# Side-chain replacements in a minibinder against a MazG domain

The binder covered a largely helical surface of a MazG nucleotide pyrophosphohydrolase domain-containing protein from Gammaproteobacteria, where aliphatic and aromatic side chains lay among charged ones. It had 68 residues, forming two helices joined by a loop. All structures and binding outcomes here were computed, not measured.

Target: VREAWQSGDQAHIQEEIGDLLLVAVNLARHMKVNPELALKQSTQKFMTRFRYIEEQVAASERKLTDCELTELDEFWNAAKLALKK

Starting binder: SKTKQALEMAKKAGDDALEILSEAGVSLDDEEDDYDEEARTAIRTAFDIVVDALSFLLLVMIVEPMAS

Here is the predicted structure of the unmutated complex.
């Protein structure tokens, strides 16, 4: 039962992610941005923010897996502000 | 699940991005090369919104992996 739910749920998630990726690619095309460079820059931003979040969560003696979605959202937004260029 | 909720947030972000483009008169189906500043700003804003939403979704998926 749990596996069946997750299997169907995962196919839905994959489709929705694909749709969003197509939107992002089209927007990049309209910006005339090199897609390889854009991906590299976005990957670097993500990794930097992820490291920041890991440090903040560890400082409060918690695990990332213990955080609620709203807490992850708060950490994400804090990372964006702290690491703004 | 956290992942499903984050996906819904990302879908809303995608809708918001498309709304921004619509308000600026931008169609992704067009082959326009000559955007004014308002259109260029809307395109950049929409791109940033979508990328941010996908990045946050990635964070959530790393934290709450789907069961194998």
């Amino acid at each position: 039962v749990r596996e069946a739910w997750q299997s169907g749920d995962q196919a839905h998630i994959q489709e929705e992610i694909g749709d969003l990726l197509l939107v992002a690619v089209n927007l990049a095309r309209h910006m005339k941005v090199n897609p390889e460079l854009a991906l590299k820059q976005s990957t670097q931003k993500f990794m930097t923010r992820f490291r920041y979040i890991e440090e903040q969560v560890a400082a409060s003696e918690r695990k990332l897996t213990d955080c609620e979605l709203t807490e992850l959202d708060e950490f994400w937004n804090a990372a964006k502000l702290a690491l703004k260029k | 699940s956290k992942t499903k909720q984050a996906l819904e947030m990302a879908k809303k972000a995608g809708d918001d991005a498309l709304e921004i483009l619509s308000e600026a008169g931008v169609s992704l189906d067009d082959e326009e090369d000559d955007y004014d500043e308002e259109a260029r700003t809307a395109i950049r804003t929409a791109f940033d919104i979508v990328v941010d939403a996908l990045s946050f979704l990635l964070l959530v998926m790393i934290v709450e992996p789907m069961a194998s």

Each step made replacements in the parent, the best binder up to that point, and was judged against it.

## Contacts along the two helices

Step 1 combined Leu7→Phe, Leu54→Ala and Val60→Leu, and brought a large predicted loss. In the parent, these positions met target Ile13 and Glu16, Leu20, and Leu69, respectively. The variant could not be placed reliably, leaving the cause unresolved.

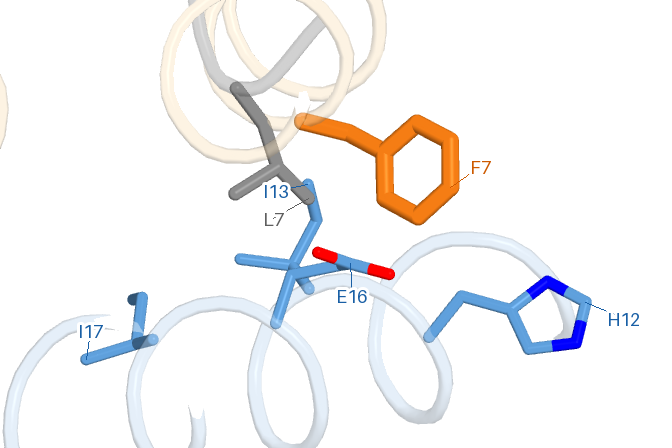
Leu7→Phe near target Ile13 and Glu16, with the old side chain gray, the new one orange and target residues blue. Only one of the repeated predictions is pictured each time, with dashes for its possible hydrogen bonds; a bond that most other predictions lack is treated as absent in the text.

In step 2, Lys2→Arg, Asp30→Lys and Leu58→Ala were predicted to be tolerated, without improving on the parent. Binder Arg2 kept a hydrogen bond to the backbone of target Cys67 and added one to that of Thr65. Binder Ala58 still reached target Phe46 and Lys30 remained peripheral, while binder Asp33 lost its salt bridge to target Lys32.

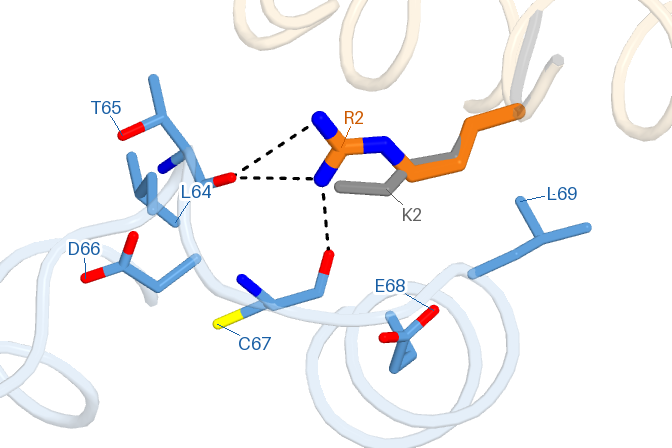
Lys2→Arg beside target Thr65 and Cys67.

Ser55→Thr with Phe56→Leu, in step 3, was expected to give a much weaker binder. Both original residues rested against target Trp76, and binder Phe56 also met target Leu69, Leu72 and Asp73. Branching at 55 or a smaller side chain at 56 may have upset this fit, but no dependable pose emerged.

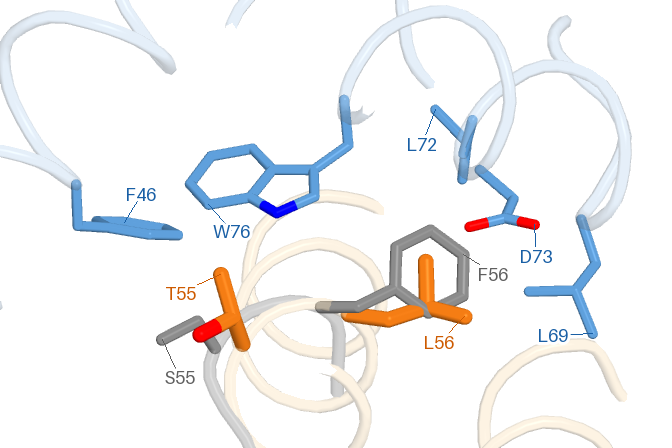
Phe56→Leu and Ser55→Thr near target Leu69, Leu72, Asp73 and Trp76.

For Ala6→Thr, Asp30→Asn and Val63→Phe in step 4, the predicted effect was negative. The first two positions only grazed the target. Binder Phe63 kept target Leu64 but exchanged Leu72 for Phe50 and Thr65, while binder Val60 and Ile62 lost target Leu69 and Phe50, respectively. The ring may have displaced its neighbours.

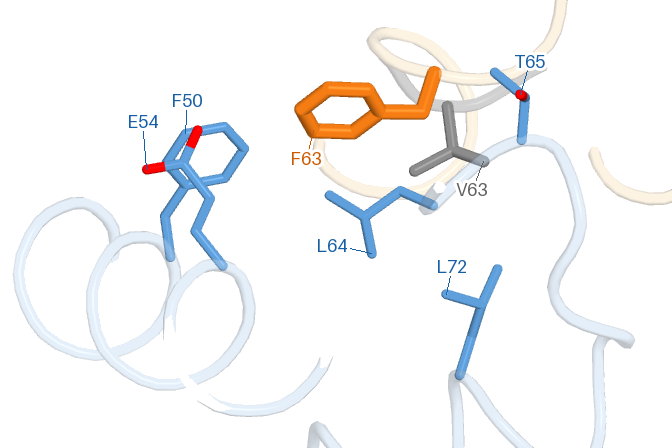
Val63→Phe among target Phe50, Leu64, Thr65 and Leu72.

Step 5 introduced Gln5→Arg, Ile43→Leu and Ser55→Gly, which together were predicted to be advantageous. Binder Arg5 retained target Leu69, and binder Leu43 retained target His30 and Met31. Binder Gly55 only brushed target Trp76, and binder Phe47 and Leu59 lost target Ala28 and Phe46, respectively. These contacts did not explain the gain. The variant became the parent.

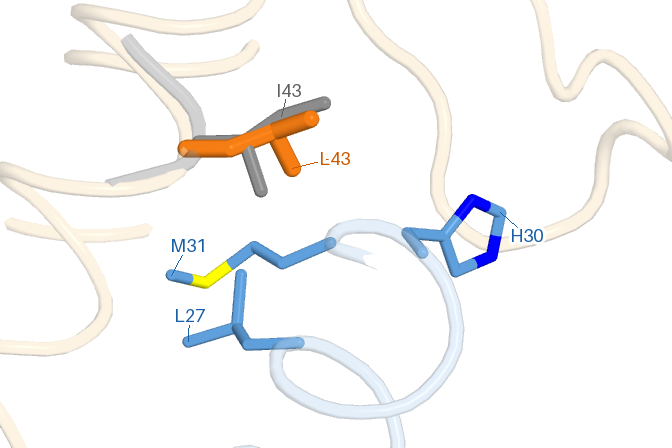
Ile43→Leu beside target Leu27, His30 and Met31.

## The connecting loop and the helical faces

A large predicted loss followed Leu28→Phe, Tyr35→Val and Leu54→Ala in step 6. Binder Phe28 kept leucine's packing partners but lost the backbone hydrogen bond to target His30, which binder Ser27 now made. Valine at 35 supplied neither tyrosine's hydrogen bond nor its ring contact with that histidine. Binder Ala54 scarcely reached target Leu20, and binder Leu57 and Met61 left target Ile17, so the damage may have had several sources.

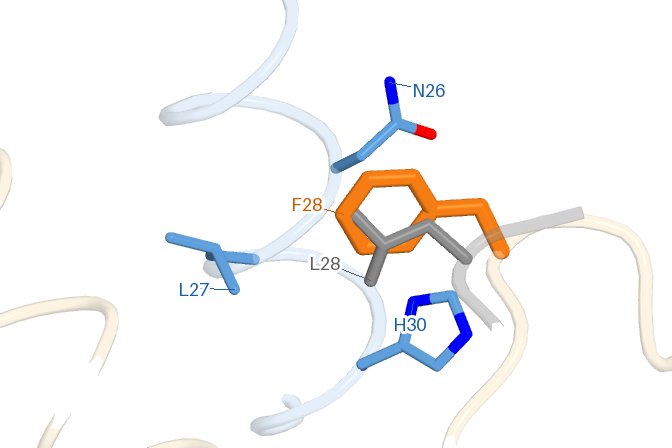
Leu28→Phe near target Asn26, Leu27 and His30.

Step 7 paired Lys4→Arg with Glu31→Tyr, and the predicted effect was neutral. Arginine preserved the positive charge and the salt bridge to target Asp9, while neither residue at binder position 31 held a steady contact. The parent was retained.

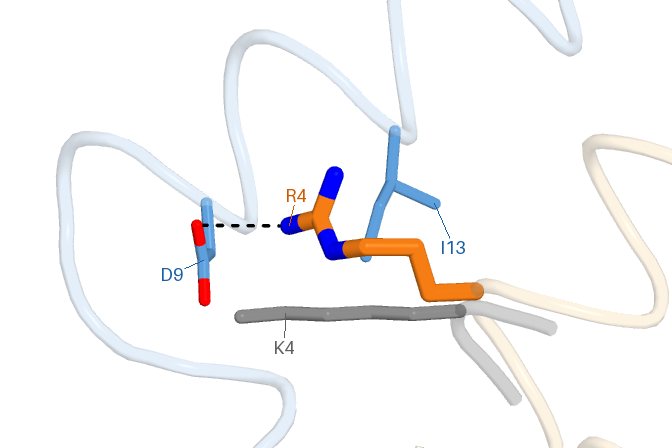
Lys4→Arg beside target Asp9 and Ile13.

Leu54→Trp, Ala67→Leu and Ser68→Asn were predicted to be severely damaging in step 8. Binder Trp54 extended beyond target Leu20 to Ile17 and Leu21, but binder Leu57 lost its hold on target Ile17. Neither terminal replacement engaged the target steadily. The bulky indole may have disturbed the neighbouring packing despite touching more surface.

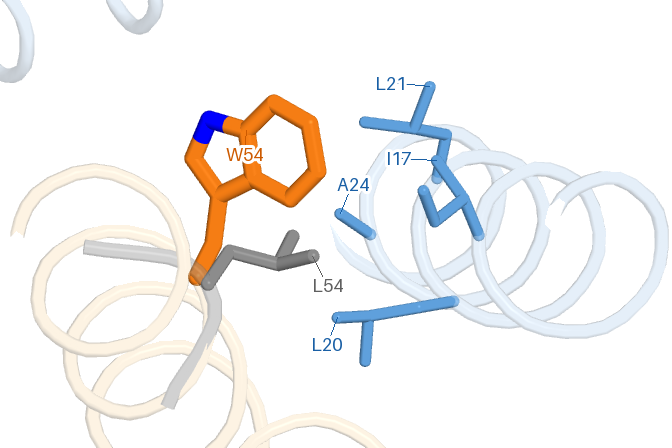
Leu54→Trp among target Ile17, Leu20, Leu21 and Ala24.

With Gly14→Leu, Leu21→Arg and Phe47→Lys, step 9 was expected to yield a far weaker binder. In the parent, binder Gly14 lay close to target Leu20, binder Leu21 met target Leu27, and binder Phe47 covered target Leu27 and Met31. No reliable pose was obtained, though placing charges against this nonpolar patch was a plausible cause.

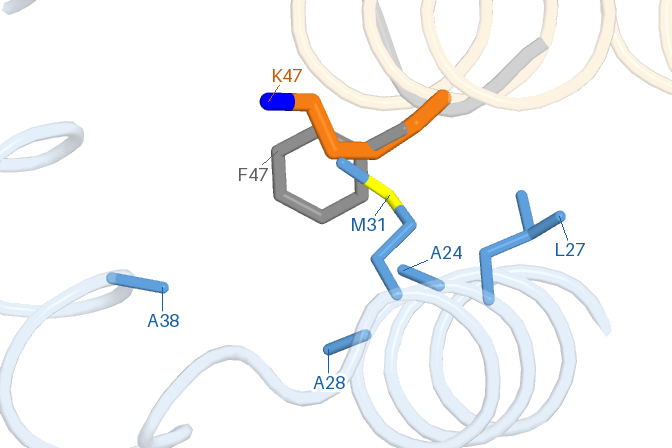
Phe47→Lys near target Leu27 and Met31, with the variant laid onto the parent's pose.

Step 10 combined Lys4→Arg, Gly14→Ala and Leu18→Phe for a predicted gain. Binder Arg4 now formed salt bridges with target Asp9 and Glu16 and lay against Ile13. Binder Phe18 settled on target Val23, which leucine had only skimmed, while Ala14 stayed marginal to target Leu20. Binder Val50 gained target Val23 and Leu27, although binder Leu21 lost the latter and binder Glu8 approached the like-charged target Glu16. Since Lys4→Arg had brought no gain in step 7, the other replacements probably contributed. All three were carried forward.

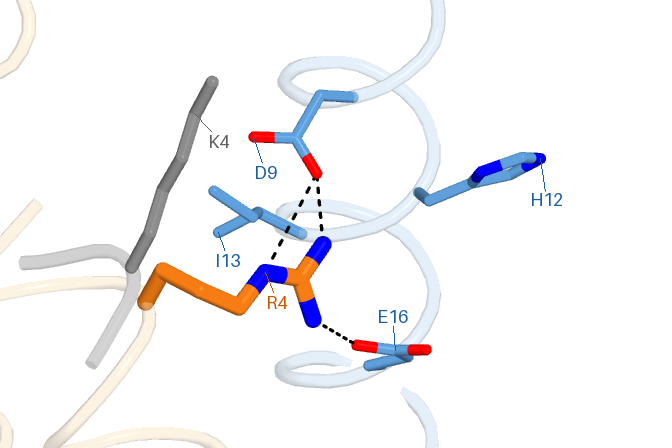
Lys4→Arg near target Asp9, His12, Ile13 and Glu16.

## The interface rim and the hydrophobic patches

Asp34→Asn and Pro65→Ala, in step 11, were expected to make a stronger binder. Neither position contacted the target steadily before or after, but binder Met66 and Ala67 gained target Leu64 and Thr65, respectively. Removing a helix-disrupting proline may have let the end of the second helix settle, although the two replacements were not tested apart. This variant became the parent.

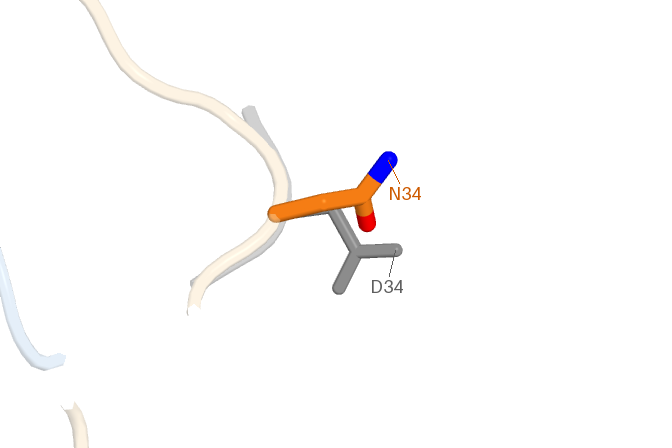
Asp34→Asn, with no target residue close enough to be drawn.

The predicted effect of Lys11→Met, Ala14→Gly and Phe47→Trp in step 12 was negative. Binder Met11 traded a salt bridge with target Glu16 for contact with Leu20, binder Arg4 also lost that glutamate, and Gly14 made no steady contact. Binder Trp47 kept target Met31 and reached Ala24, Ala28 and Ala38, but left Leu27. The added nonpolar contact apparently did not compensate.

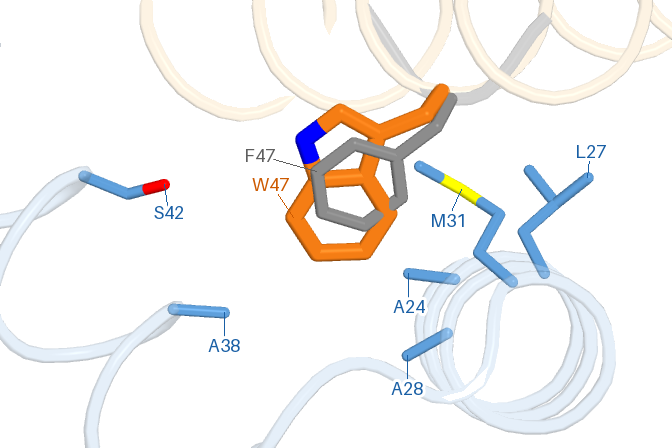
Phe47→Trp among target Ala24, Leu27, Ala28, Met31 and Ala38.

In step 13, Asp30→Tyr and Ala46→Phe produced a large predicted loss. Binder Ala46 had sat against target Leu27 and Asp30 had grazed target His30, yet neither new ring held a steady contact. Binder Arg4 and Leu7 also lost target Glu16. A ring at 46 may have been too large, shifting the whole binder.

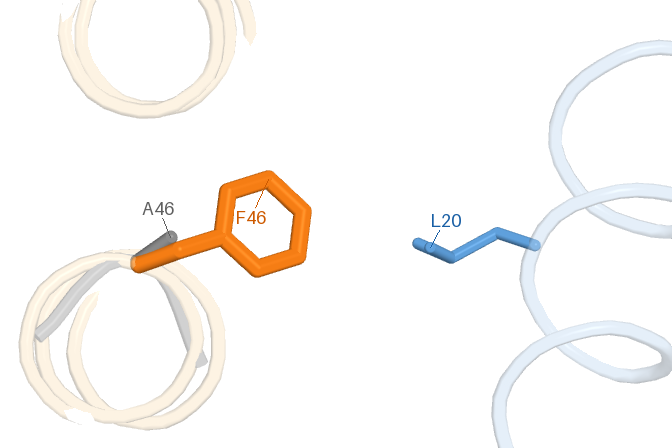
Ala46→Phe with target Leu20, the old binder laid onto the new pose.

Step 14 made Lys11→Glu, Leu28→Val and Tyr35→Arg, a set predicted to be damaging. At binder position 11, a salt bridge to target Glu16 gave way to a probably repulsive pairing of like charges. The shorter binder Val28 kept target His30 but lost Leu27. Binder Arg35 still hydrogen-bonded to the histidine, without tyrosine's packing.

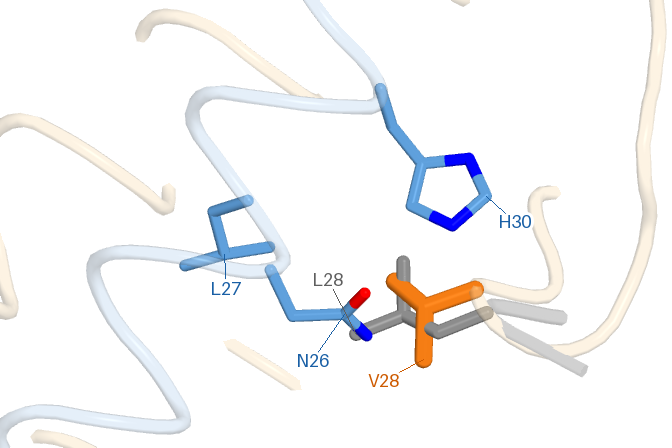
Leu28→Val near target Asn26, Leu27 and His30.

## The aromatic patch and the first helix

Phe56→His, Leu59→Arg and Ala67→Leu led to a large predicted loss in step 15. In the parent, binder Phe56 and Leu59 shared target Trp76, Leu59 also met target Phe50, and binder Ala67 touched target Thr65. Polar groups probably suited this hydrophobic surface poorly, but the variant had no trustworthy pose to confirm it.

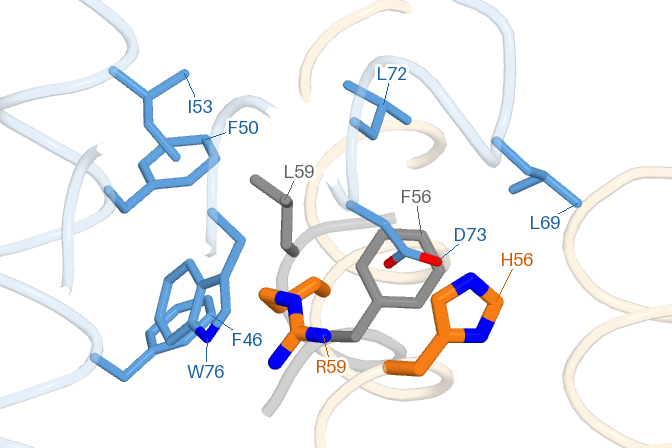
Leu59→Arg and Phe56→His near target Phe50, Leu72 and Trp76.

Step 16 carried Leu7→Ile, Arg44→Ala and Met66→Gln, with little predicted change. Binder Ile7 kept target Ile13 and Glu16 and added Ile17, whereas Ala44 and Gln66 loosened from target Met31 and Leu64, respectively. Binder Ala10 took up contact with target Leu20 as binder Leu54 lost it. Gains and losses may have cancelled, and the parent stayed.

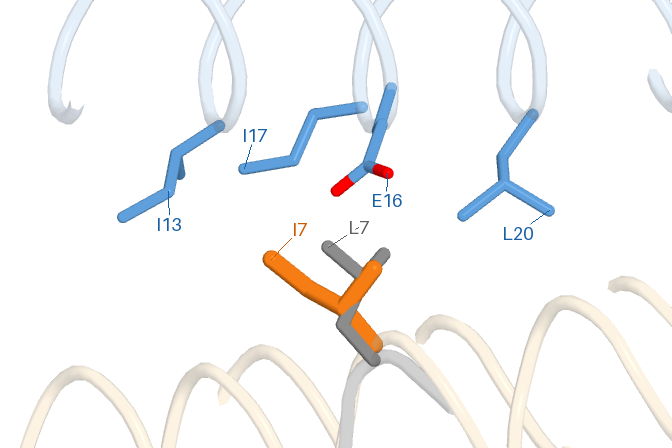
Leu7→Ile beside target Ile13, Glu16, Ile17 and Leu20.

In step 17, Arg5→Asn, Phe56→Leu and Leu58→Ala were predicted to be tolerated, with no gain. Binder Asn5 and Ala58 retained target Leu69 and Phe46, respectively. Binder Leu56 kept target Asp73 and Trp76 but lost Leu69 and Leu72. Binder Lys2 and Val60 also left target Leu69, while binder Met9 reached it. Leucine at 56 was thus workable here, suggesting that the loss in step 3 involved Thr55 or the different background.

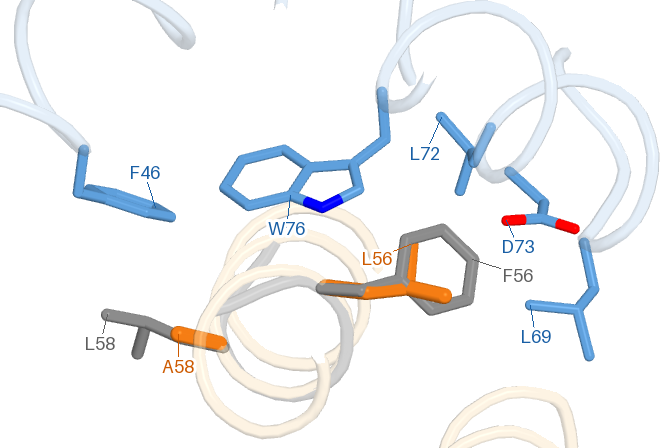
Phe56→Leu and Leu58→Ala near target Phe46, Leu69, Leu72, Asp73 and Trp76.

## What the target favors

The best design came from step 11 and was expected to be a much stronger binder than the start, with a confidently modelled interface. It carried Lys4→Arg, Gln5→Arg, Gly14→Ala, Leu18→Phe, Asp34→Asn, Ile43→Leu, Ser55→Gly and Pro65→Ala.

Final binder: SKTRRALEMAKKAADDAFEILSEAGVSLDDEEDNYDEEARTALRTAFDIVVDALGFLLLVMIVEAMAS

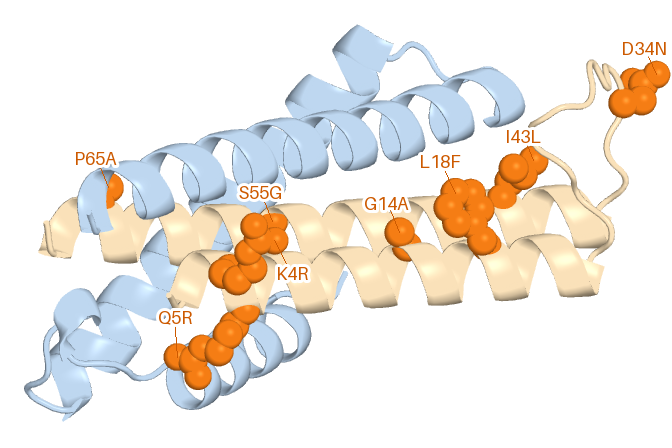
The final complex, with the target pale blue, the binder pale orange and side chains that differ from the start as orange spheres.

Because replacements came in groups, preferences at single positions remained inferences. The predictions favored positive charges at binder positions 4 and 11, facing target Asp9 and Glu16, and retention of binder Leu28 and Tyr35 around target His30. Binder Asp52, never varied, formed salt bridges with target Arg49 and Lys80.

Elsewhere they favored nonpolar side chains of matched size. Binder Phe18, Ala46, Phe47, Val50 and Leu54 covered the target helix from Leu20 to Met31, while binder Phe or Leu at 56, with Leu59 and Val63, served the patch around target Phe50, Leu72 and Trp76. Glycine at binder position 55 and alanine in place of proline at 65 accompanied predicted gains, and alanine sufficed at 58.

The predictions argued against charges at binder positions 21, 47 and 59, an acid at 11, large rings at 46, 54 and 63, and trimming Leu54 to alanine.